Engineer: The target is prefoldin subunit beta from Methanosphaera sp.: MDIQQNVQEQLNQFQQVQQQAQSIAMQKQTVSLQINEAKKALDELSKTNDDQEVYKTAGPLLIKTTKAESEAELKDNIEMLEIRQKTIEKQEKRISSRLEELQTSLKTAMSQIQQ

The starting design is an 85-residue minibinder: MERERERERFRRLRLRVAEFQDRLLERLKKAISSNSGFDAEYLLEIFLDYSEILSAMFRGQPPNEEALEEFLQRFEKFDQQHEPQ

Structure prediction before any mutation:
Amino acid sequence: MDIQQNVQEQLNQFQQVQQQAQSIAMQKQTVSLQINEAKKALDELSKTNDDQEVYKTAGPLLIKTTKAESEAELKDNIEMLEIRQKTIEKQEKRISSRLEELQTSLKTAMSQIQQ
Amino acid sequence: MERERERERFRRLRLRVAEFQDRLLERLKKAISSNSGFDAEYLLEIFLDYSEILSAMFRGQPPNEEALEEFLQRFEKFDQQHEPQ
Repeated sequence: MDIQQNVQEQLNQFQQVQQQAQSIAMQKQTVSLQINEAKKALDELSKTNDDQEVYKTAGPLLIKTTKAESEAELKDNIEMLEIRQKTIEKQEKRISSRLEELQTSLKTAMSQIQQ
Repeated sequence: MERERERERFRRLRLRVAEFQDRLLERLKKAISSNSGFDAEYLLEIFLDYSEILSAMFRGQPPNEEALEEFLQRFEKFDQQHEPQ
């Protein structure tokens, strides 16, 4: 493998990992928004009494439900989302470390081209 | 109100960073394949500075428009000096 091919392969790897980093950042933002929305809904629900009408979306439909069922579903959803958030943060750290490794490798490989 | 202005500034910076990604990378790959080592190393330095800006944004650090403008100017200066005939 000549020097130019080696540099191209490492650059391709850096690109792939950087795209993964962008994807992970988007997933992190989405999960964070979902957690915030669920927590806001739970907070607003705590201000209602048991006889107020509560509705949830089911695709194109609005379906009547109860305060108790909605609180249980929101709490379960928040718990699941927080687990996913922890997984995403671990992946983010791994990707960041990989980018640093590839950056160092790229600088070394690129200096060989100048010879 | 201050948070709203910072969110808008961050969004604009993110769009500008994404706009340059394909252009810079295409020029870097071209420099590598044409065995233009000085050009390739110069473009790599710009690309790595851009990648650090992107990494900081992924980590939630405030955007730095001054760094983005410097990055853009370095790339445009390279384009002016290395236009093919």

Where do they meet?

Analyst: Every structure and binding effect here is predicted, and none is measured. The site is a glutamine-rich helical surface with a hydrophobic patch around target L11, F14 and M110. The binder covers that patch with L25, L28 and I32 from helix 1 and A40, L44 and F47 from helix 2. Binder K29 hydrogen-bonds to target glutamines, and binder F58 rests farther along, near target Q22.

Engineer: What does G60R do, in the loop after helix 2?

Analyst: It scores below the starting design, which remains the parent sequence. The glycine has no steady target contact, and the arginine candidate cannot be placed reliably. The loop may need glycine's flexibility here, but contacts don't establish that.

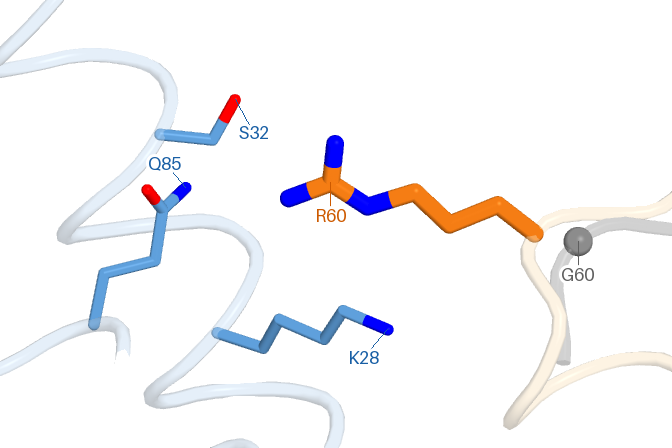
G60R, with the old side chain gray, the new one orange, and target K28, S32 and Q85 blue. Dashes in these pictures mark polar contacts in a single prediction; the discussion ignores those that don't recur across predictions.

Engineer: And I32V in helix 1 with S51A in helix 2?

Analyst: The pair scores below the parent sequence. Binder I32 lies against target V7, Q8 and M110, and binder S51 against target F14. With both trimmed, the binding arrangement is uncertain, and neither swap can be blamed alone.

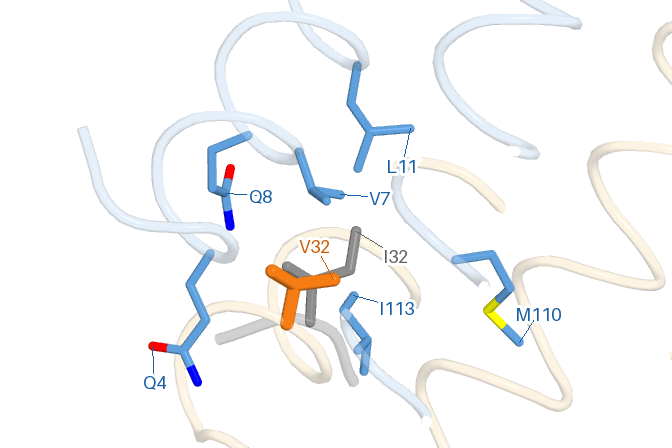
I32V among target Q4, V7, Q8, L11, M110 and I113.

Engineer: What about E41Q and F58V, both in helix 2?

Analyst: This candidate also scores below the parent sequence. Binder E41 touches target M110 and hydrogen-bonds to Q114, while binder F58 covers target A21, Q22 and A25. No dependable pose emerges afterward. Valine may be too small to replace the ring, though E41Q could also contribute.

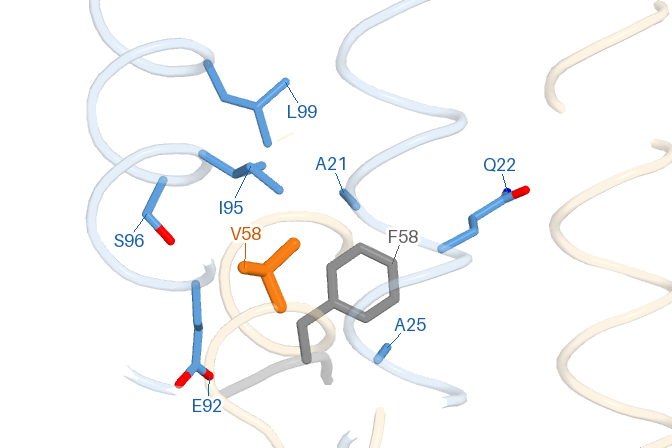
F58V near target A21, Q22, A25 and E92.

Engineer: How does A18K in helix 1 fare?

Analyst: It scores far above the parent sequence and is carried forward. The alanine has no lasting contact, and the lysine only grazes target Q22. So little contact doesn't explain so large a predicted gain.

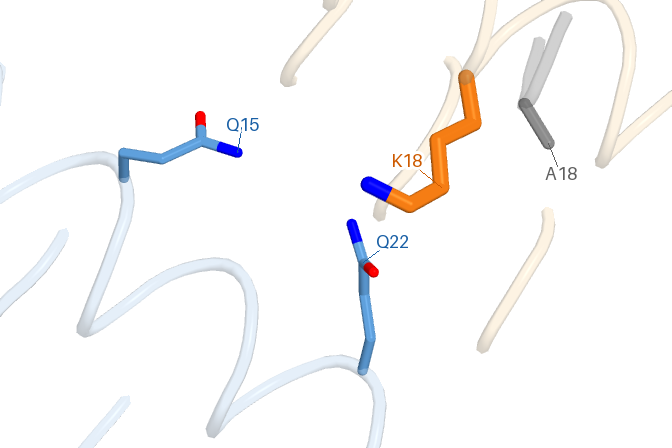
A18K beside target Q15 and Q22.

Engineer: Then Q21L in helix 1 with F58M?

Analyst: Together they score far below the new parent sequence. There, binder Q21 hydrogen-bonds to target Q18, and binder F58 rests on target Q22 and M26. Leucine cannot make that bond, and methionine lacks the flat ring. Either loss might matter, but the candidate has no trustworthy pose to inspect.

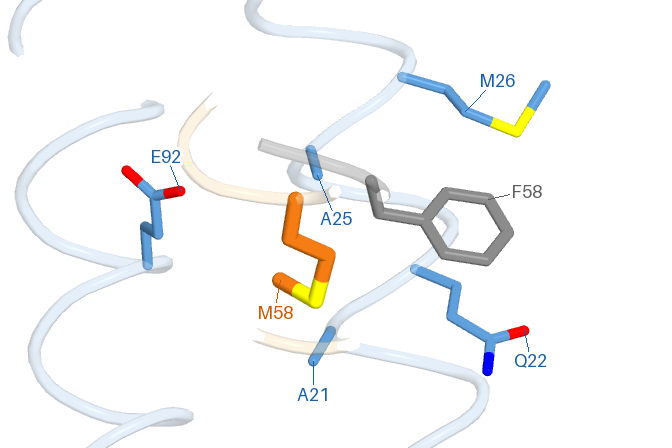
F58M laid onto the earlier design's pose, near target A21, Q22, A25 and M26.

Engineer: Suppose K29R in helix 1 comes with F58L.

Analyst: That scores below the parent sequence. Arginine keeps the lysine's backbone hydrogen bond to target Q8, adds bonds to Q8, N12 and Q15, and leans on L11. Binder L58 retains target Q22 but loses M26. Losing the ring may outweigh the added bonds.

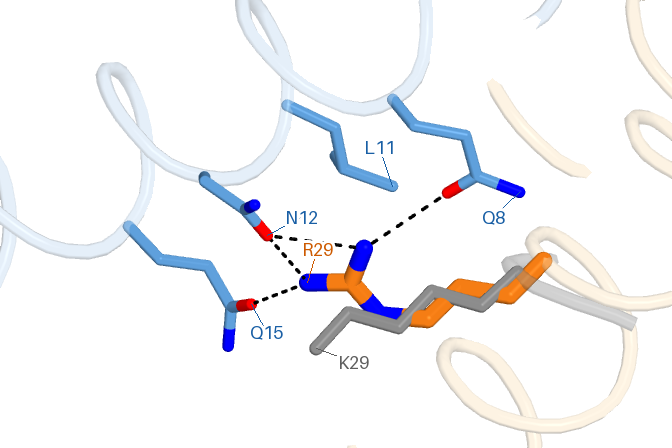
K29R facing target Q8, L11, N12 and Q15.

Engineer: What happens with E41S alone?

Analyst: It scores level with the parent sequence and isn't kept. Serine preserves the hydrogen bond to target Q114 but gives up the glutamate's contact with target M110, suggesting that this packing is dispensable.

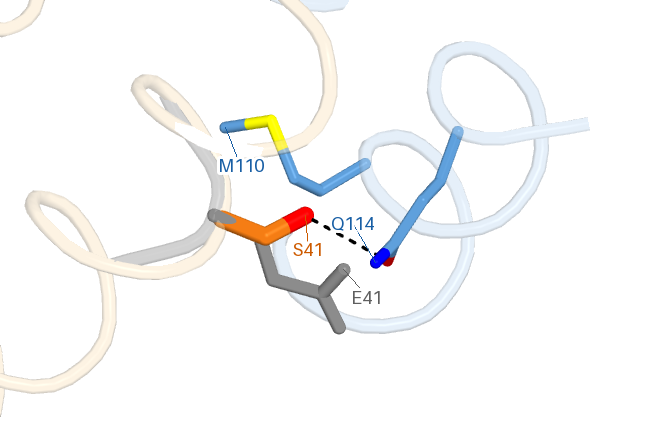
E41S beside target M110 and Q114.

Engineer: And S34H, at the end of helix 1?

Analyst: The candidate scores about the same, so serine stays. Neither side chain holds a target contact. Binder G37 gains a backbone hydrogen bond to target Q114, without evident benefit.

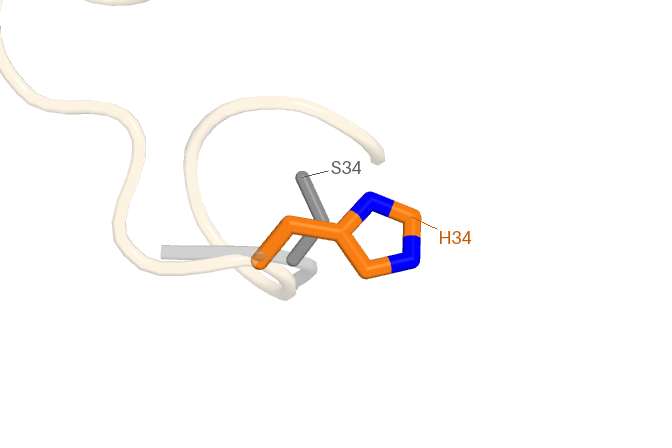
S34H, with no target residue close enough to draw.

Engineer: How about I32V paired with F47Y in helix 2?

Analyst: This pair scores above the parent sequence, and both swaps are kept. Valine retains isoleucine's packing against target Q4, V7, Q8 and M110, though the backbone bond to Q4 goes. Tyrosine stays on target F14 but drops phenylalanine's contact with target L11. Binder K29 also settles against target Q8. These shifts don't clearly explain the gain or say which swap supplies it.

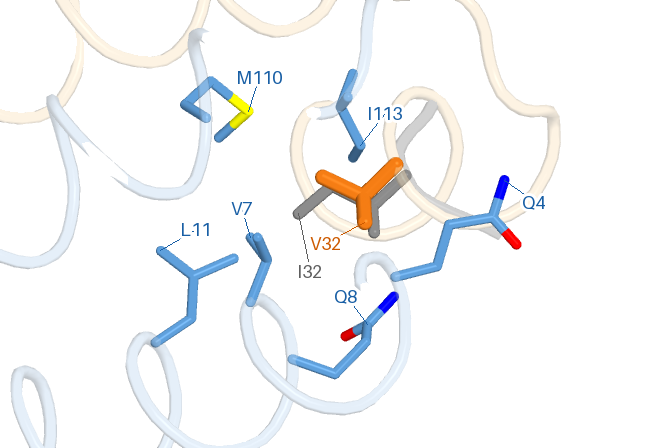
I32V surrounded by target Q4, V7, Q8, L11, M110 and I113.

Engineer: What do L24T and K29R do together in helix 1?

Analyst: They score above the parent sequence, and both carry forward. Binder position 24 has no steady target contact either way. The lysine already touches target Q8 and bonds to N12. Arginine keeps those contacts and the backbone bond, adding hydrogen bonds to target Q8 and Q15 and packing on L11. Its guanidinium group can serve several amides at once, a plausible advantage, although L24T may contribute. Elsewhere, binder N35 and F38 pick up target Q114 and Q115 respectively, while binder L25 loosens from target Q15.

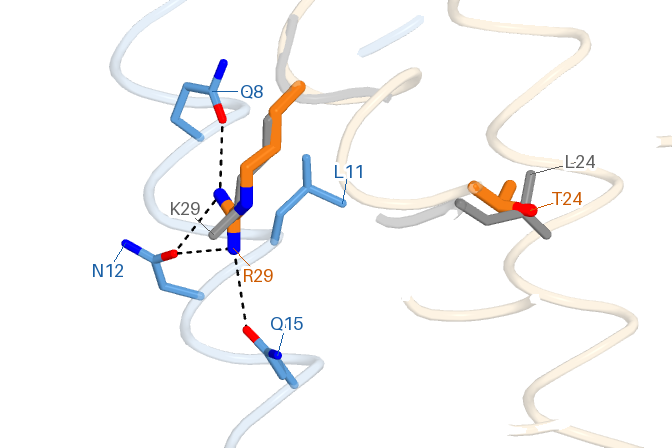
K29R and L24T with target Q8, L11, N12 and Q15.

Engineer: And F38T, early in helix 2, with G60R?

Analyst: The candidate scores on a par with the parent sequence, which stands. Threonine only brushes target Q115, where the ring packs, and binder N35 loses target Q114. Binder R60 rests on target Q29, which glycine scarcely reaches. The changes may cancel, or each may matter little.

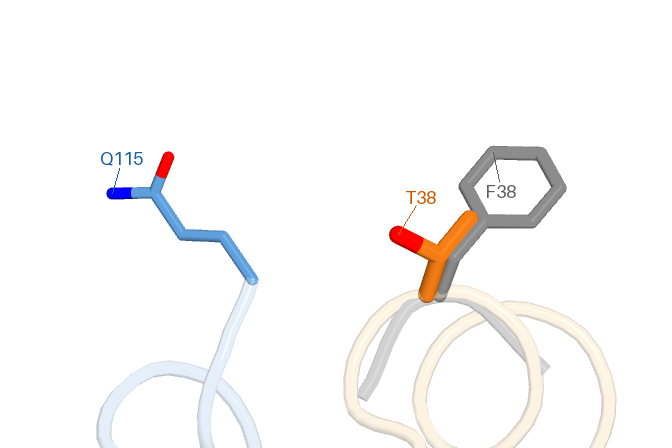
F38T next to target Q115.

Engineer: What about S36N, in the loop between helices 1 and 2?

Analyst: It scores much the same and is set aside. Serine skims target I113 and Q114, and asparagine skims only I113. Binder N35 and F38 lose their hold on target Q114 and Q115, suggesting that the target's tail contributes little.

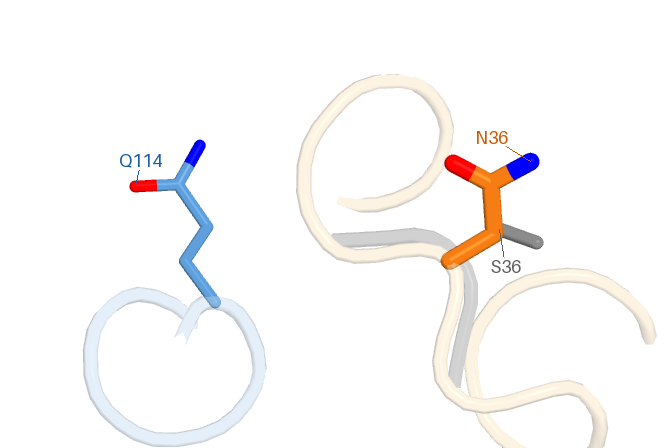
S36N near target Q114.

Engineer: How does R29Q do with L48E in helix 2?

Analyst: It scores far below the parent sequence. Of the arginine's contacts, glutamine keeps only the backbone bond to target Q8. Binder L48 lies against target F14, Q103 and K107. Glutamate still touches the first two, hydrogen-bonds to Q103 and forms a salt bridge with K107, but puts charge beside an aromatic ring. Binder Q21, V32 and F38 also lose contacts. Either swap could be costly, and the salt bridge doesn't rescue the pair.

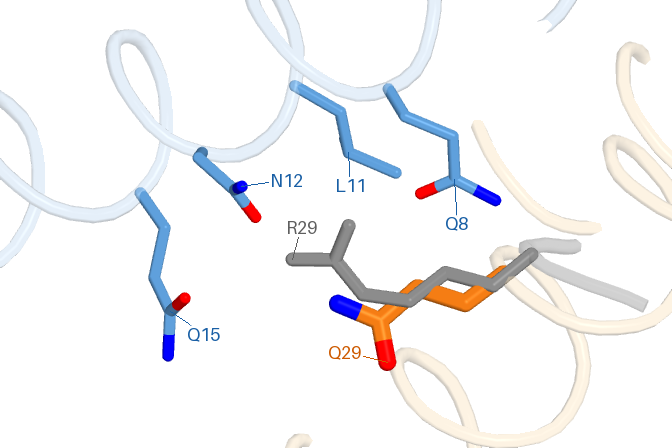
R29Q opposite target Q8, L11, N12 and Q15.

Engineer: And the loop swaps N35G and S36N together?

Analyst: They score about even with the parent sequence and aren't adopted. Binder N35 hydrogen-bonds to target Q4 and the backbone of Q114, whereas glycine merely grazes target Q4 and I113. Binder position 36 loses its faint contacts, and binder F38 shifts from target Q115 to Q114. The loop's bonds appear optional.

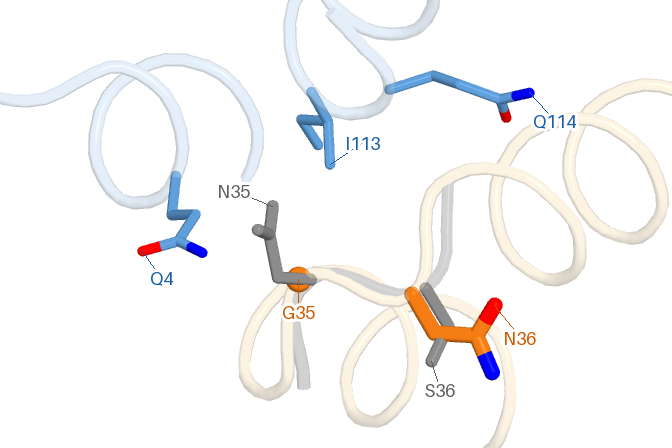
N35G and S36N near target Q4, I113 and Q114.

Engineer: What if N35G comes with R59K, at the end of helix 2?

Analyst: That scores level too, leaving the parent sequence unchanged. Glycine again gives up the asparagine's bonds, and binder F38 leaves target Q115. Binder R59 hardly reaches target A25 and E92, while lysine makes a backbone hydrogen bond to target Q29. These edges seem tolerant.

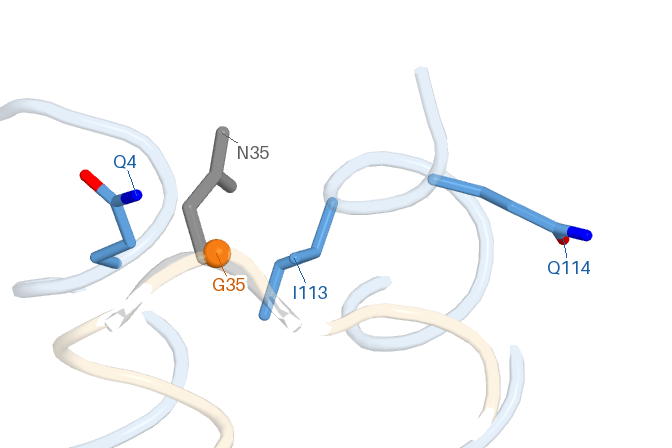
N35G with target Q4, I113 and Q114.

Engineer: How about L25I and R29N in helix 1?

Analyst: The candidate scores far below the parent sequence. Isoleucine packs against target Q15, where leucine only brushes target L11 and Q15. Asparagine, however, retains just the backbone bond to target Q8. As with R29Q, a shorter amide seems unable to span the arginine's partners, though neither swap occurs alone.

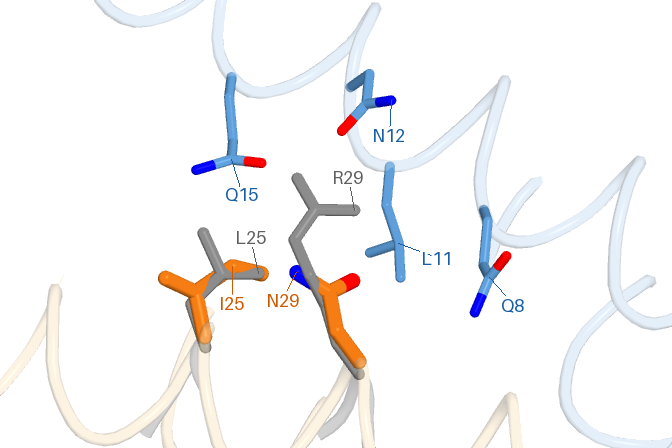
R29N and L25I beside target Q8, L11, N12 and Q15.

Engineer: Which design comes out best overall?

Analyst: The one carrying A18K, L24T, K29R, I32V and F47Y. It scores far above the start, and its interface is predicted with confidence. Its sequence is: MERERERERFRRLRLRVKEFQDRTLERLRKAVSSNSGFDAEYLLEIYLDYSEILSAMFRGQPPNEEALEEFLQRFEKFDQQHEPQ

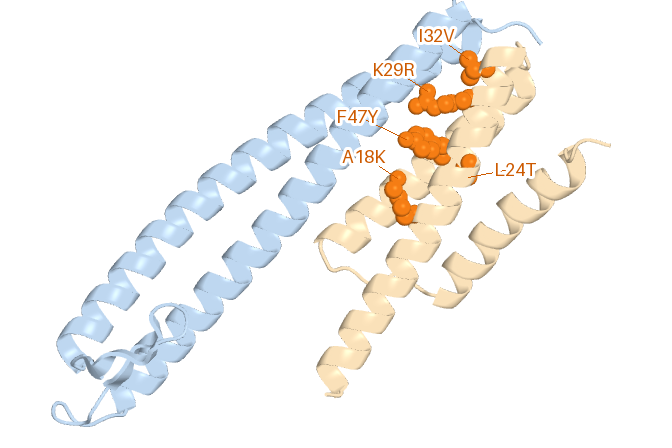
The final complex, with the target pale blue, the binder pale orange and side chains changed from the start as orange spheres.

Engineer: So what does this target want from a binder?

Analyst: The predictions favor hydrophobic cover for target L11, F14 and M110, supplied by binder L28, V32, A40, L44, Y47 and L48. Around it they favor polar partners for the target's amides: a long arginine at binder position 29 for target Q8, N12 and Q15, and binder Q21 for target Q18. They also favor an aromatic ring at binder position 58, over target Q22 and M26. Lysine at binder position 18 gives the only gain traced to a single swap, for unclear reasons.

They argue against short amides at binder position 29, charge at 48, leucine at 21 and removing the ring at 58, although all of that evidence comes from paired swaps. Binder positions 34 to 36, 38 and 41, toward the target's tail, accept some changes with little predicted effect.